Reading an antibody interface on a bacterial ABM domain

A leucine juts from a helix of our target, a bacterial ABM domain-containing protein, offering a greasy handhold among polar and charged neighbors. Here we compare a series of antibody Fv variants directed at that surface. Every structure is computed, and every verdict on binding comes from a prediction of the interface, with nothing measured.

Target sequence: MKIINVELTVKPALEDDYEQFVSELVEHSAEEEGNISYDHFKKLNAAHEYEIIEHWKDQQAVANHNETAHFQKFLAHIEDYVTKPPVILRMDYTE

Starting antibody: VH: QVQLVQSGAEVKKPGASVKVSCKASGYIHPFSRTHWVRQAPGQGLEWMGYIFTLFQLRKYNEKFRGKATMTSDTSASTAYMELSSLRSDDTAVYYCARLIKKPRATHYWGQGTTVTVSS VL: DIVMTQSPSTLSASVGDRVTITCKASQDISSWLAWYQQKPGKAPKLLISDADYLQSGVPSRFSGSGSGTEFTLTISSLQPDDFATYFCQQYWSSEWTFGQGTKLEIK

Structure prediction before any mutation:
Amino acid sequence: MKIINVELTVKPALEDDYEQFVSELVEHSAEEEGNISYDHFKKLNAAHEYEIIEHWKDQQAVANHNETAHFQKFLAHIEDYVTKPPVILRMDYTE
Amino acid sequence: QVQLVQSGAEVKKPGASVKVSCKASGYIHPFSRTHWVRQAPGQGLEWMGYIFTLFQLRKYNEKFRGKATMTSDTSASTAYMELSSLRSDDTAVYYCARLIKKPRATHYWGQGTTVTVSS
Amino acid sequence: DIVMTQSPSTLSASVGDRVTITCKASQDISSWLAWYQQKPGKAPKLLISDADYLQSGVPSRFSGSGSGTEFTLTISSLQPDDFATYFCQQYWSSEWTFGQGTKLEIK
């Protein structure tokens, strides 16, 4: 299983627009065959901070996700919403 | 404004490998990709792929999958492209390039690195 | 893949001539097109971005037009320095594609 965490710090004035923008990514990513889960969280104790937590079956599922229109749209526009570059953590999990 | 400075010309034998570097100086937009473009002697420009360091993403033109390996060193502001199992038809000039889309698109190109593969 | 088709492949012209080079995209790329000039042994030089935006330091005799699928580079009065190869490039996609090039030669 592949795990991806994306940490985002959002421009205060754009949080509502950001949440609407990312909702499309979340909805379509969760529909992909290789997706186990795709969830978007807001940090309760730190204003304007968000995390996307992704669980994928394998590396091929991640590669397929990277080619999707919804992911490419996210890449094209996410810069407009954030105050600093996102932090991305990639992990492998085996039971 | 960014400048891209590439490593010098290389002469290699068939079966060897080569690693071309592309050092960026000046402001480096974190949301830009480093692209690699090939030009064989007397031919047009052929896109090889990109590295998007911020998202740890690489995309290869299928023609070069398994031939080219793209990496980067963020601390050195340097992108690399390694070509493996060199053949004579890998003889070309290899360019790195970056695109900054806003406010108006500007393309920055390295000076090119000539790789010659001869027996 | 977005295919970029240039015409003509070779163009012979004289100093002072008006020349036109065309580039056709296999799909709508809006205005995300660049034109380059390239001389032997040199990196491509960006002339025009966003289909019609002339780059700083490029002579005003160069102009670009078009959107969608058809684009044109025009040199209004050809100068000796303009004999070179010209390429179009789409960047609608992050997977770039180039036209095959147009070699502009002295007649």

Numbering runs sequentially along each chain, without an antibody numbering scheme. The leucine is target L75, and at the start it lies against F52 and L57 of the heavy-chain binding loop CDR-H2. Each round makes one or more replacements in the parent sequence, meaning the best design so far.

We begin with heavy-chain H29->R in CDR-H1, where the histidine rests against target E79 and hydrogen bonds to it. The replacement likely disfavors complex formation, and strongly. No reliable bound arrangement emerges. Arginine beside glutamate looks attractive on paper, but its longer side chain may not fit here. The parent sequence stays.

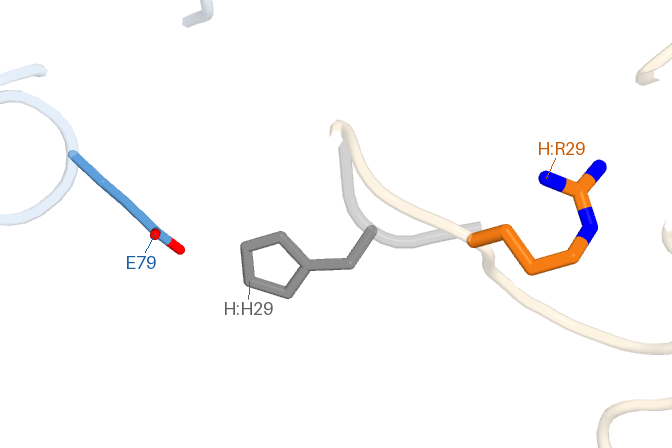
Heavy-chain H29->R near target E79, overlaid on the parent's pose, with the old side chain gray, the new one orange and target residues blue. Here and below, any dashes link polar atoms that lie close in one sampled model; a bond that most other predictions lack is treated as absent in the text.

Round two combines heavy-chain P30->D and L57->F with light-chain E95->A. The proline touches target P85, the leucine meets target N66, F71 and L75, and the glutamate sits near the like charge of target E67. Together they make predicted binding much weaker, and the model cannot place the antibody with confidence. Losing proline's rigidity or crowding the helix could outweigh any relief from repulsion.

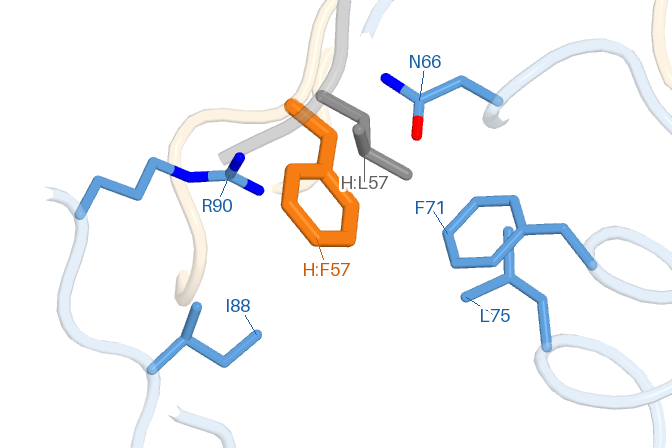
Heavy-chain L57->F, overlaid on the parent's pose, near target N66, F71 and L75.

Next come heavy-chain H29->N, R33->D and L54->N. The histidine bonds to target E79, the arginine grazes target Q72 and L75, and the leucine lies on target P85 and P86. Predicted affinity: much worse. With no dependable structure, blame is hard to assign, though a polar asparagine seems a poor partner for proline rings.

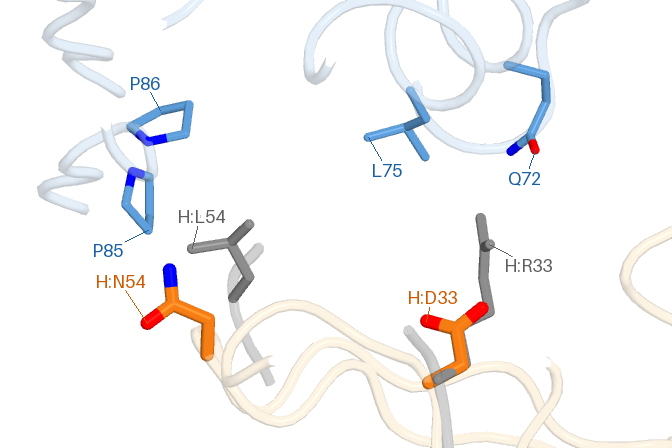
Heavy-chain L54->N and R33->D, overlaid on the parent's pose, with target Q72, L75, P85 and P86.

Round four tries heavy-chain F31->R, Q56->A and K102->G. The phenylalanine nestles against target E79, V82, P85 and P86, the glutamine hydrogen bonds to target R90, and the lysine forms a salt bridge with target D80. Modelled binding trails far behind that of the parent sequence, and no clear pose forms. Aromatic packing and polar links are removed together, so any of these losses could be responsible.

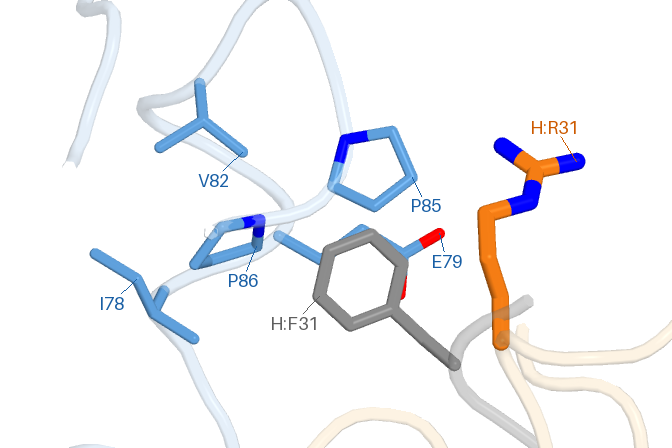
Heavy-chain F31->R, overlaid on the parent's pose, among target E79, V82, P85 and P86.

Round five rewrites a stretch of CDR-H2 with heavy-chain Q56->E, L57->V and R58->I. The glutamine bonds to target R90, the leucine covers target N66, F71 and L75, and the arginine has no steady partner. Given these replacements, predicted binding rises sharply, and the variant becomes the parent sequence.

Heavy-chain E56 now forms a salt bridge with target R90, the smaller valine keeps the leucine's contacts, and the isoleucine brushes target E67. Elsewhere, heavy-chain R33 hydrogen bonds to the backbone of target L75, and heavy-chain Y50 to target Q72. Less helpfully, heavy-chain E62 approaches the like charge of target E67, and heavy-chain H29 loses its packing against target E79. The new charge pair is a plausible source of the gain, but no replacement is tested alone.

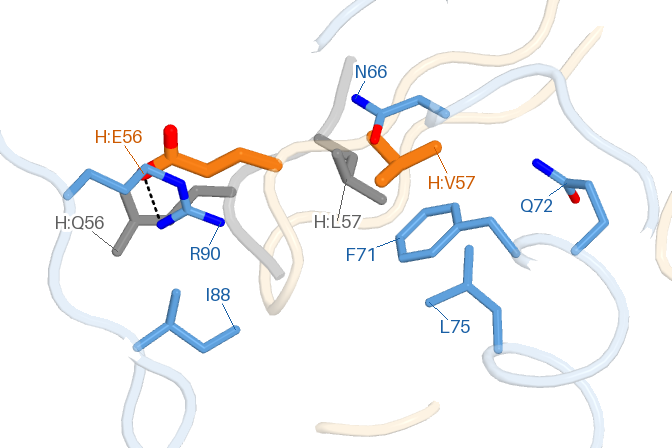
Heavy-chain L57->V and Q56->E with target N66, F71, L75 and R90.

Heavy-chain F52->W changes the CDR-H2 ring that rests on target L75. If it is applied, binding is expected to go down steeply. The complex no longer takes a trustworthy shape, perhaps because the space beside the leucine is too tight for tryptophan's double ring.

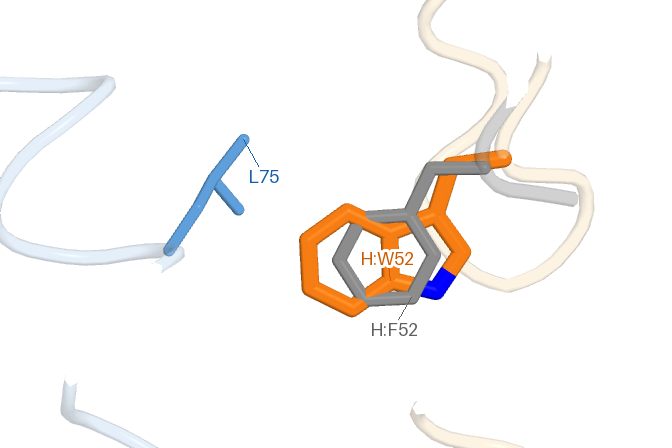
Heavy-chain F52->W beside target L75.

In the same loop, heavy-chain F55->L replaces a residue that contacts target F74, L75, I78 and I88 and makes a backbone hydrogen bond with target R90. This likely disfavors complex formation by a wide margin, and the pose becomes uncertain. Leucine is still hydrophobic, but it probably lacks the reach and flat face needed to span this patch between helix and strand.

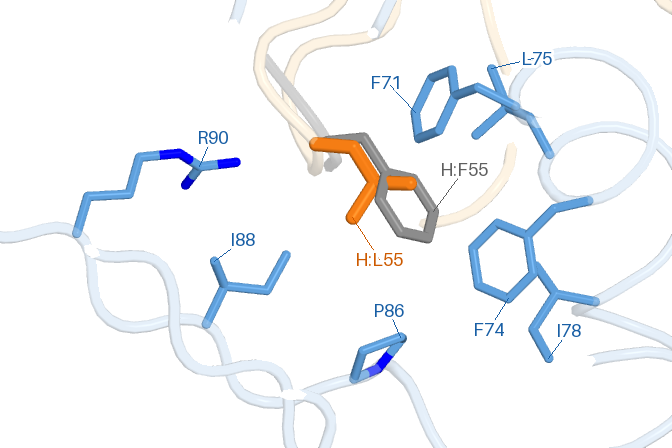
Heavy-chain F55->L among target F74, L75, I78, I88 and R90.

Round eight brings heavy-chain F31->L, R33->F and Y50->S. The phenylalanine sits against target E79, V82, P85 and P86, while the arginine bonds to the backbone of target L75 and the tyrosine to target Q72. The set makes computed binding far weaker, with no convincing placement. The new ring cannot supply arginine's hydrogen bond, serine is probably too short to supply tyrosine's, and leucine may pack less well.

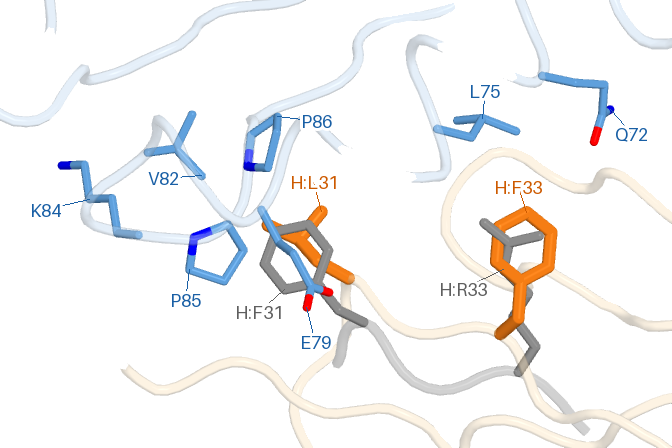
Heavy-chain F31->L and R33->F with target Q72, L75, E79, V82, P85 and P86.

Heavy-chain F31->I then changes only the CDR-H1 ring lying on target E79, V82, P85 and P86. Expected affinity: sharply reduced. The model settles on no firm pose. Since isoleucine is also greasy, shape seems to matter here, and flat aromatic rings are known to stack well on prolines.

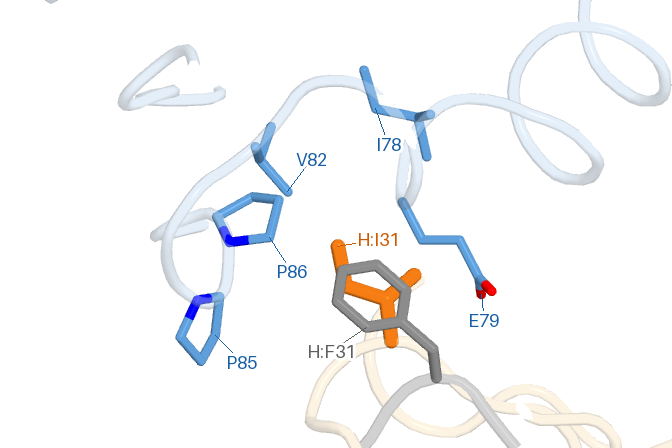
Heavy-chain F31->I among target I78, E79, V82, P85 and P86.

Round ten makes heavy-chain R33->P, at the CDR-H1 residue that hydrogen bonds to the backbone of target L75. Predicted binding falls short of the parent's. The proline has no lasting contact with the target, although heavy-chain F31 and F55 pick up target K84 and P86 respectively, and light-chain W92 meets target H77. These apparently fail to offset the lost bond or a stiffer loop.

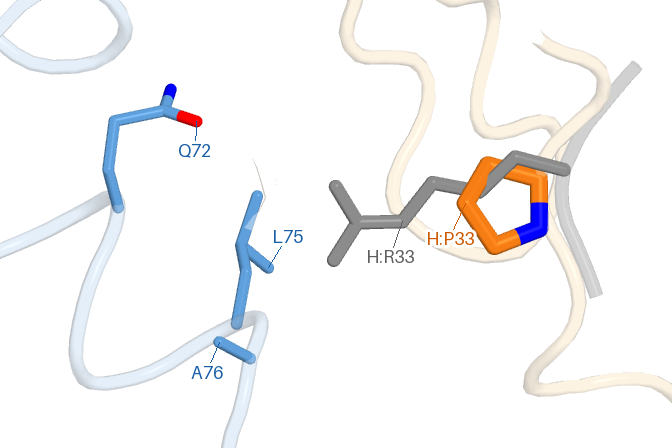
Heavy-chain R33->P near target Q72, L75 and A76.

In CDR-H3, heavy-chain K101->W replaces a lysine that only skims target A76. With this replacement, modelled binding drops a long way. The tryptophan does lie against target L75 and A76, but the antibody shifts. Heavy-chain R33 bonds to target Q72 and the backbone of target N66, and heavy-chain F31 leaves target E79, V82 and P85 for L75. The added packing appears to come at the price of a better overall fit.

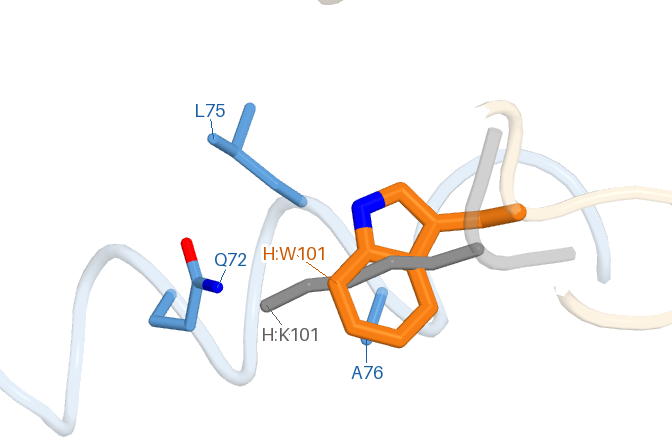
Heavy-chain K101->W with target Q72, L75 and A76, the parent overlaid on the new pose.

Round twelve combines heavy-chain H29->N, K102->N and H107->Y. The first position hydrogen bonds to target E79, the second pairs with target D80, and the third has no stable target contact. With these applied, binding is predicted to go down. Heavy-chain N29 keeps the hydrogen bond and the tyrosine stays unengaged, but the salt bridge disappears, as does the bond from heavy-chain R33 to target L75. The lost charge pair is the likeliest cause, though it is not isolated.

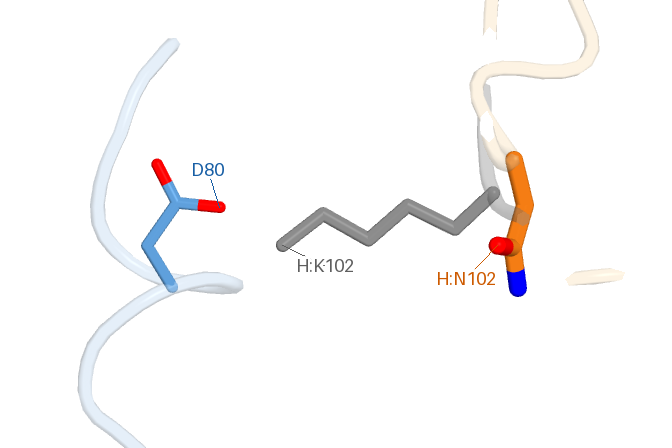
Heavy-chain K102->N beside target D80.

Heavy-chain F31->N puts a small amide in place of the ring touching target E79, V82, P85 and P86. It likely disfavors complex formation heavily, and no credible pose results. Like isoleucine, asparagine lacks the broad aromatic face that this largely nonpolar spot seems to prefer.

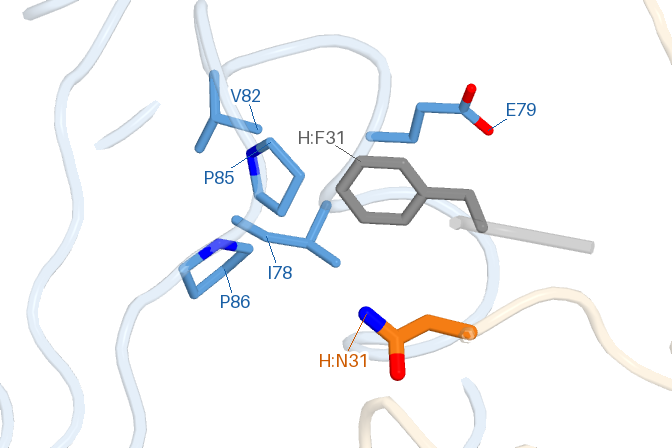
Heavy-chain F31->N, overlaid on the parent's pose, among target E79, V82, P85 and P86.

Round fourteen moves to CDR-L1 with light-chain W32->Y, where the tryptophan makes no consistent contact with the target. The replacement makes predicted binding stronger and is carried forward. The tyrosine has no steady contact either, and heavy-chain H29 loses its hydrogen bond to target E79, so the contacts do not explain the gain.

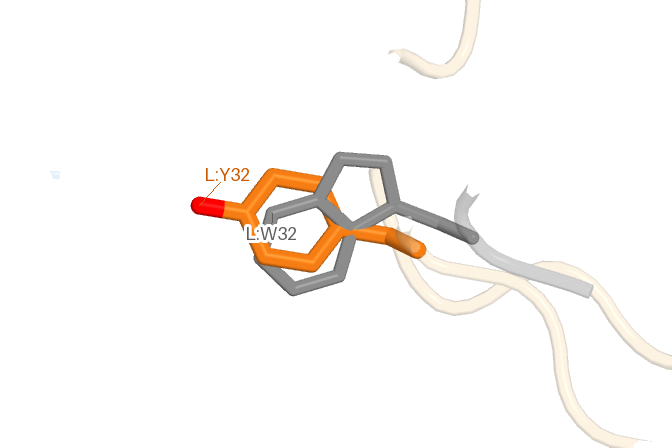
Light-chain W32->Y, with no target residue near enough to draw.

Heavy-chain H29->N now comes on its own, in a parent whose histidine merely brushes target E79. Predicted affinity: about the same. The asparagine touches that glutamate just as lightly, which suggests that a compact polar substitute is tolerated at this loose contact. The parent sequence keeps its histidine.

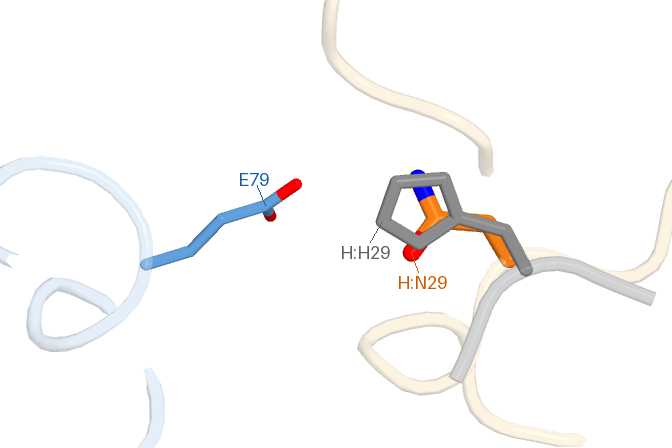
Heavy-chain H29->N beside target E79.

Light-chain S94->T adds a methyl group to a CDR-L3 serine with no regular target partner. Computed binding surpasses that of the parent sequence, and the threonine is kept. It hydrogen bonds to target Q72 and presses against target L75 and A76, so its hydroxyl and methyl seem well matched to this mixed surface.

The surroundings change too. Target D80 gains a salt bridge from heavy-chain K101 and a hydrogen bond from light-chain Y32, and light-chain W92 makes a backbone hydrogen bond with target H77. Meanwhile, heavy-chain R33 loses its bond to target L75 and heavy-chain F55 its contact with target I78, so neither interaction looks indispensable.

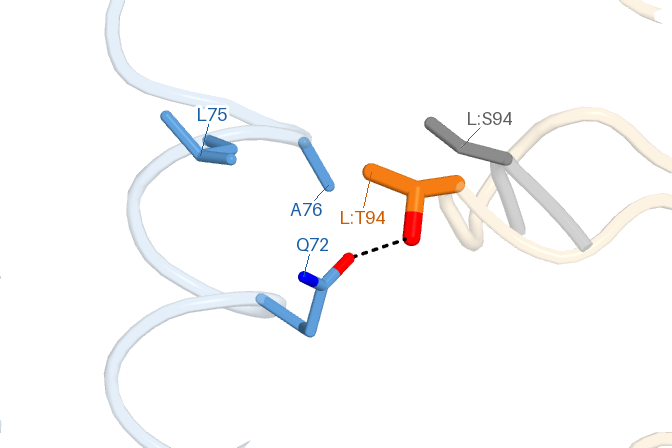
Light-chain S94->T with target Q72, L75 and A76.

Back in CDR-H2, heavy-chain L54->V shortens the side chain resting on target P85. Given this replacement, expected binding drops steeply. The valine only grazes target P86 and I88. Heavy-chain R33 and F55 gain contacts, but light-chain Y32 lets go of target H77 and D80, and light-chain W92 loses its bond to target H77. Leucine's nonpolar reach may help seat the whole antibody.

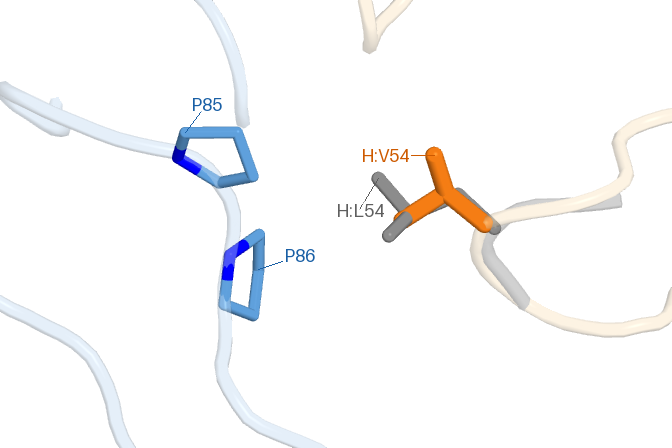
Heavy-chain L54->V near target P85 and P86.

Heavy-chain Y50->H swaps the CDR-H2 tyrosine that hydrogen bonds to target Q72. If it is made, predicted binding goes down a great deal. The histidine scarcely reaches that glutamine, probably because it is shorter. Heavy-chain R33, F55 and K59 add contacts, but heavy-chain K101 loses its salt bridge to target D80, and light-chain Y32 parts from target H77 and D80.

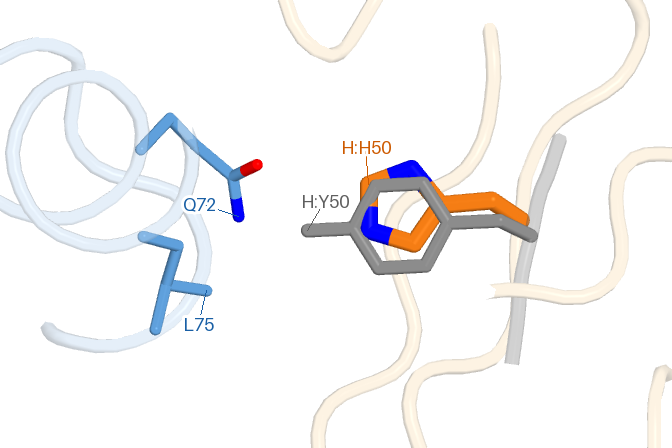
Heavy-chain Y50->H near target Q72 and L75.

The best design overall is the one from round sixteen, carrying heavy-chain Q56->E, L57->V and R58->I with light-chain W32->Y and S94->T. It has a confidently modelled interface and is predicted to bind far better than the start.

Final antibody: VH: QVQLVQSGAEVKKPGASVKVSCKASGYIHPFSRTHWVRQAPGQGLEWMGYIFTLFEVIKYNEKFRGKATMTSDTSASTAYMELSSLRSDDTAVYYCARLIKKPRATHYWGQGTTVTVSS VL: DIVMTQSPSTLSASVGDRVTITCKASQDISSYLAWYQQKPGKAPKLLISDADYLQSGVPSRFSGSGSGTEFTLTISSLQPDDFATYFCQQYWSTEWTFGQGTKLEIK

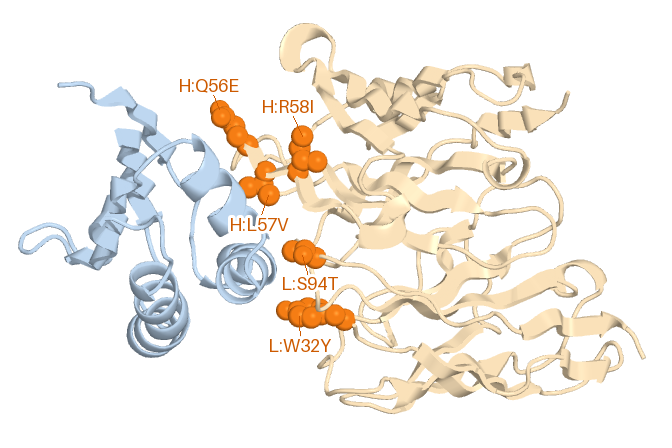
The whole final complex, with the target pale blue, the antibody pale orange and side chains that differ from the start as orange spheres.

So what does this target want? The predictions favor a closely fitted hydrophobic center. That means phenylalanine at heavy-chain 31 against target V82, P85 and P86, phenylalanines at heavy-chain 52 and 55 around target L75, and leucine at heavy-chain 54 reaching target P85. Beside these, they favor hydroxyl groups that can reach target Q72, from heavy-chain Y50 and light-chain T94, along with tyrosine at light-chain 32. Complementary charges complete the site, with heavy-chain E56 facing target R90 and heavy-chain K101 and K102 facing target D80. The support for heavy-chain E56, V57 and K102 comes only from combined replacements.

The predictions argue against tryptophan at heavy-chain 52 or 101, arginine at heavy-chain 29, proline at heavy-chain 33, and smaller side chains at heavy-chain 31, 50, 54 or 55. Above all, they warn against treating hydrophobic residues as interchangeable on this surface, where length and shape appear to matter as much as greasiness.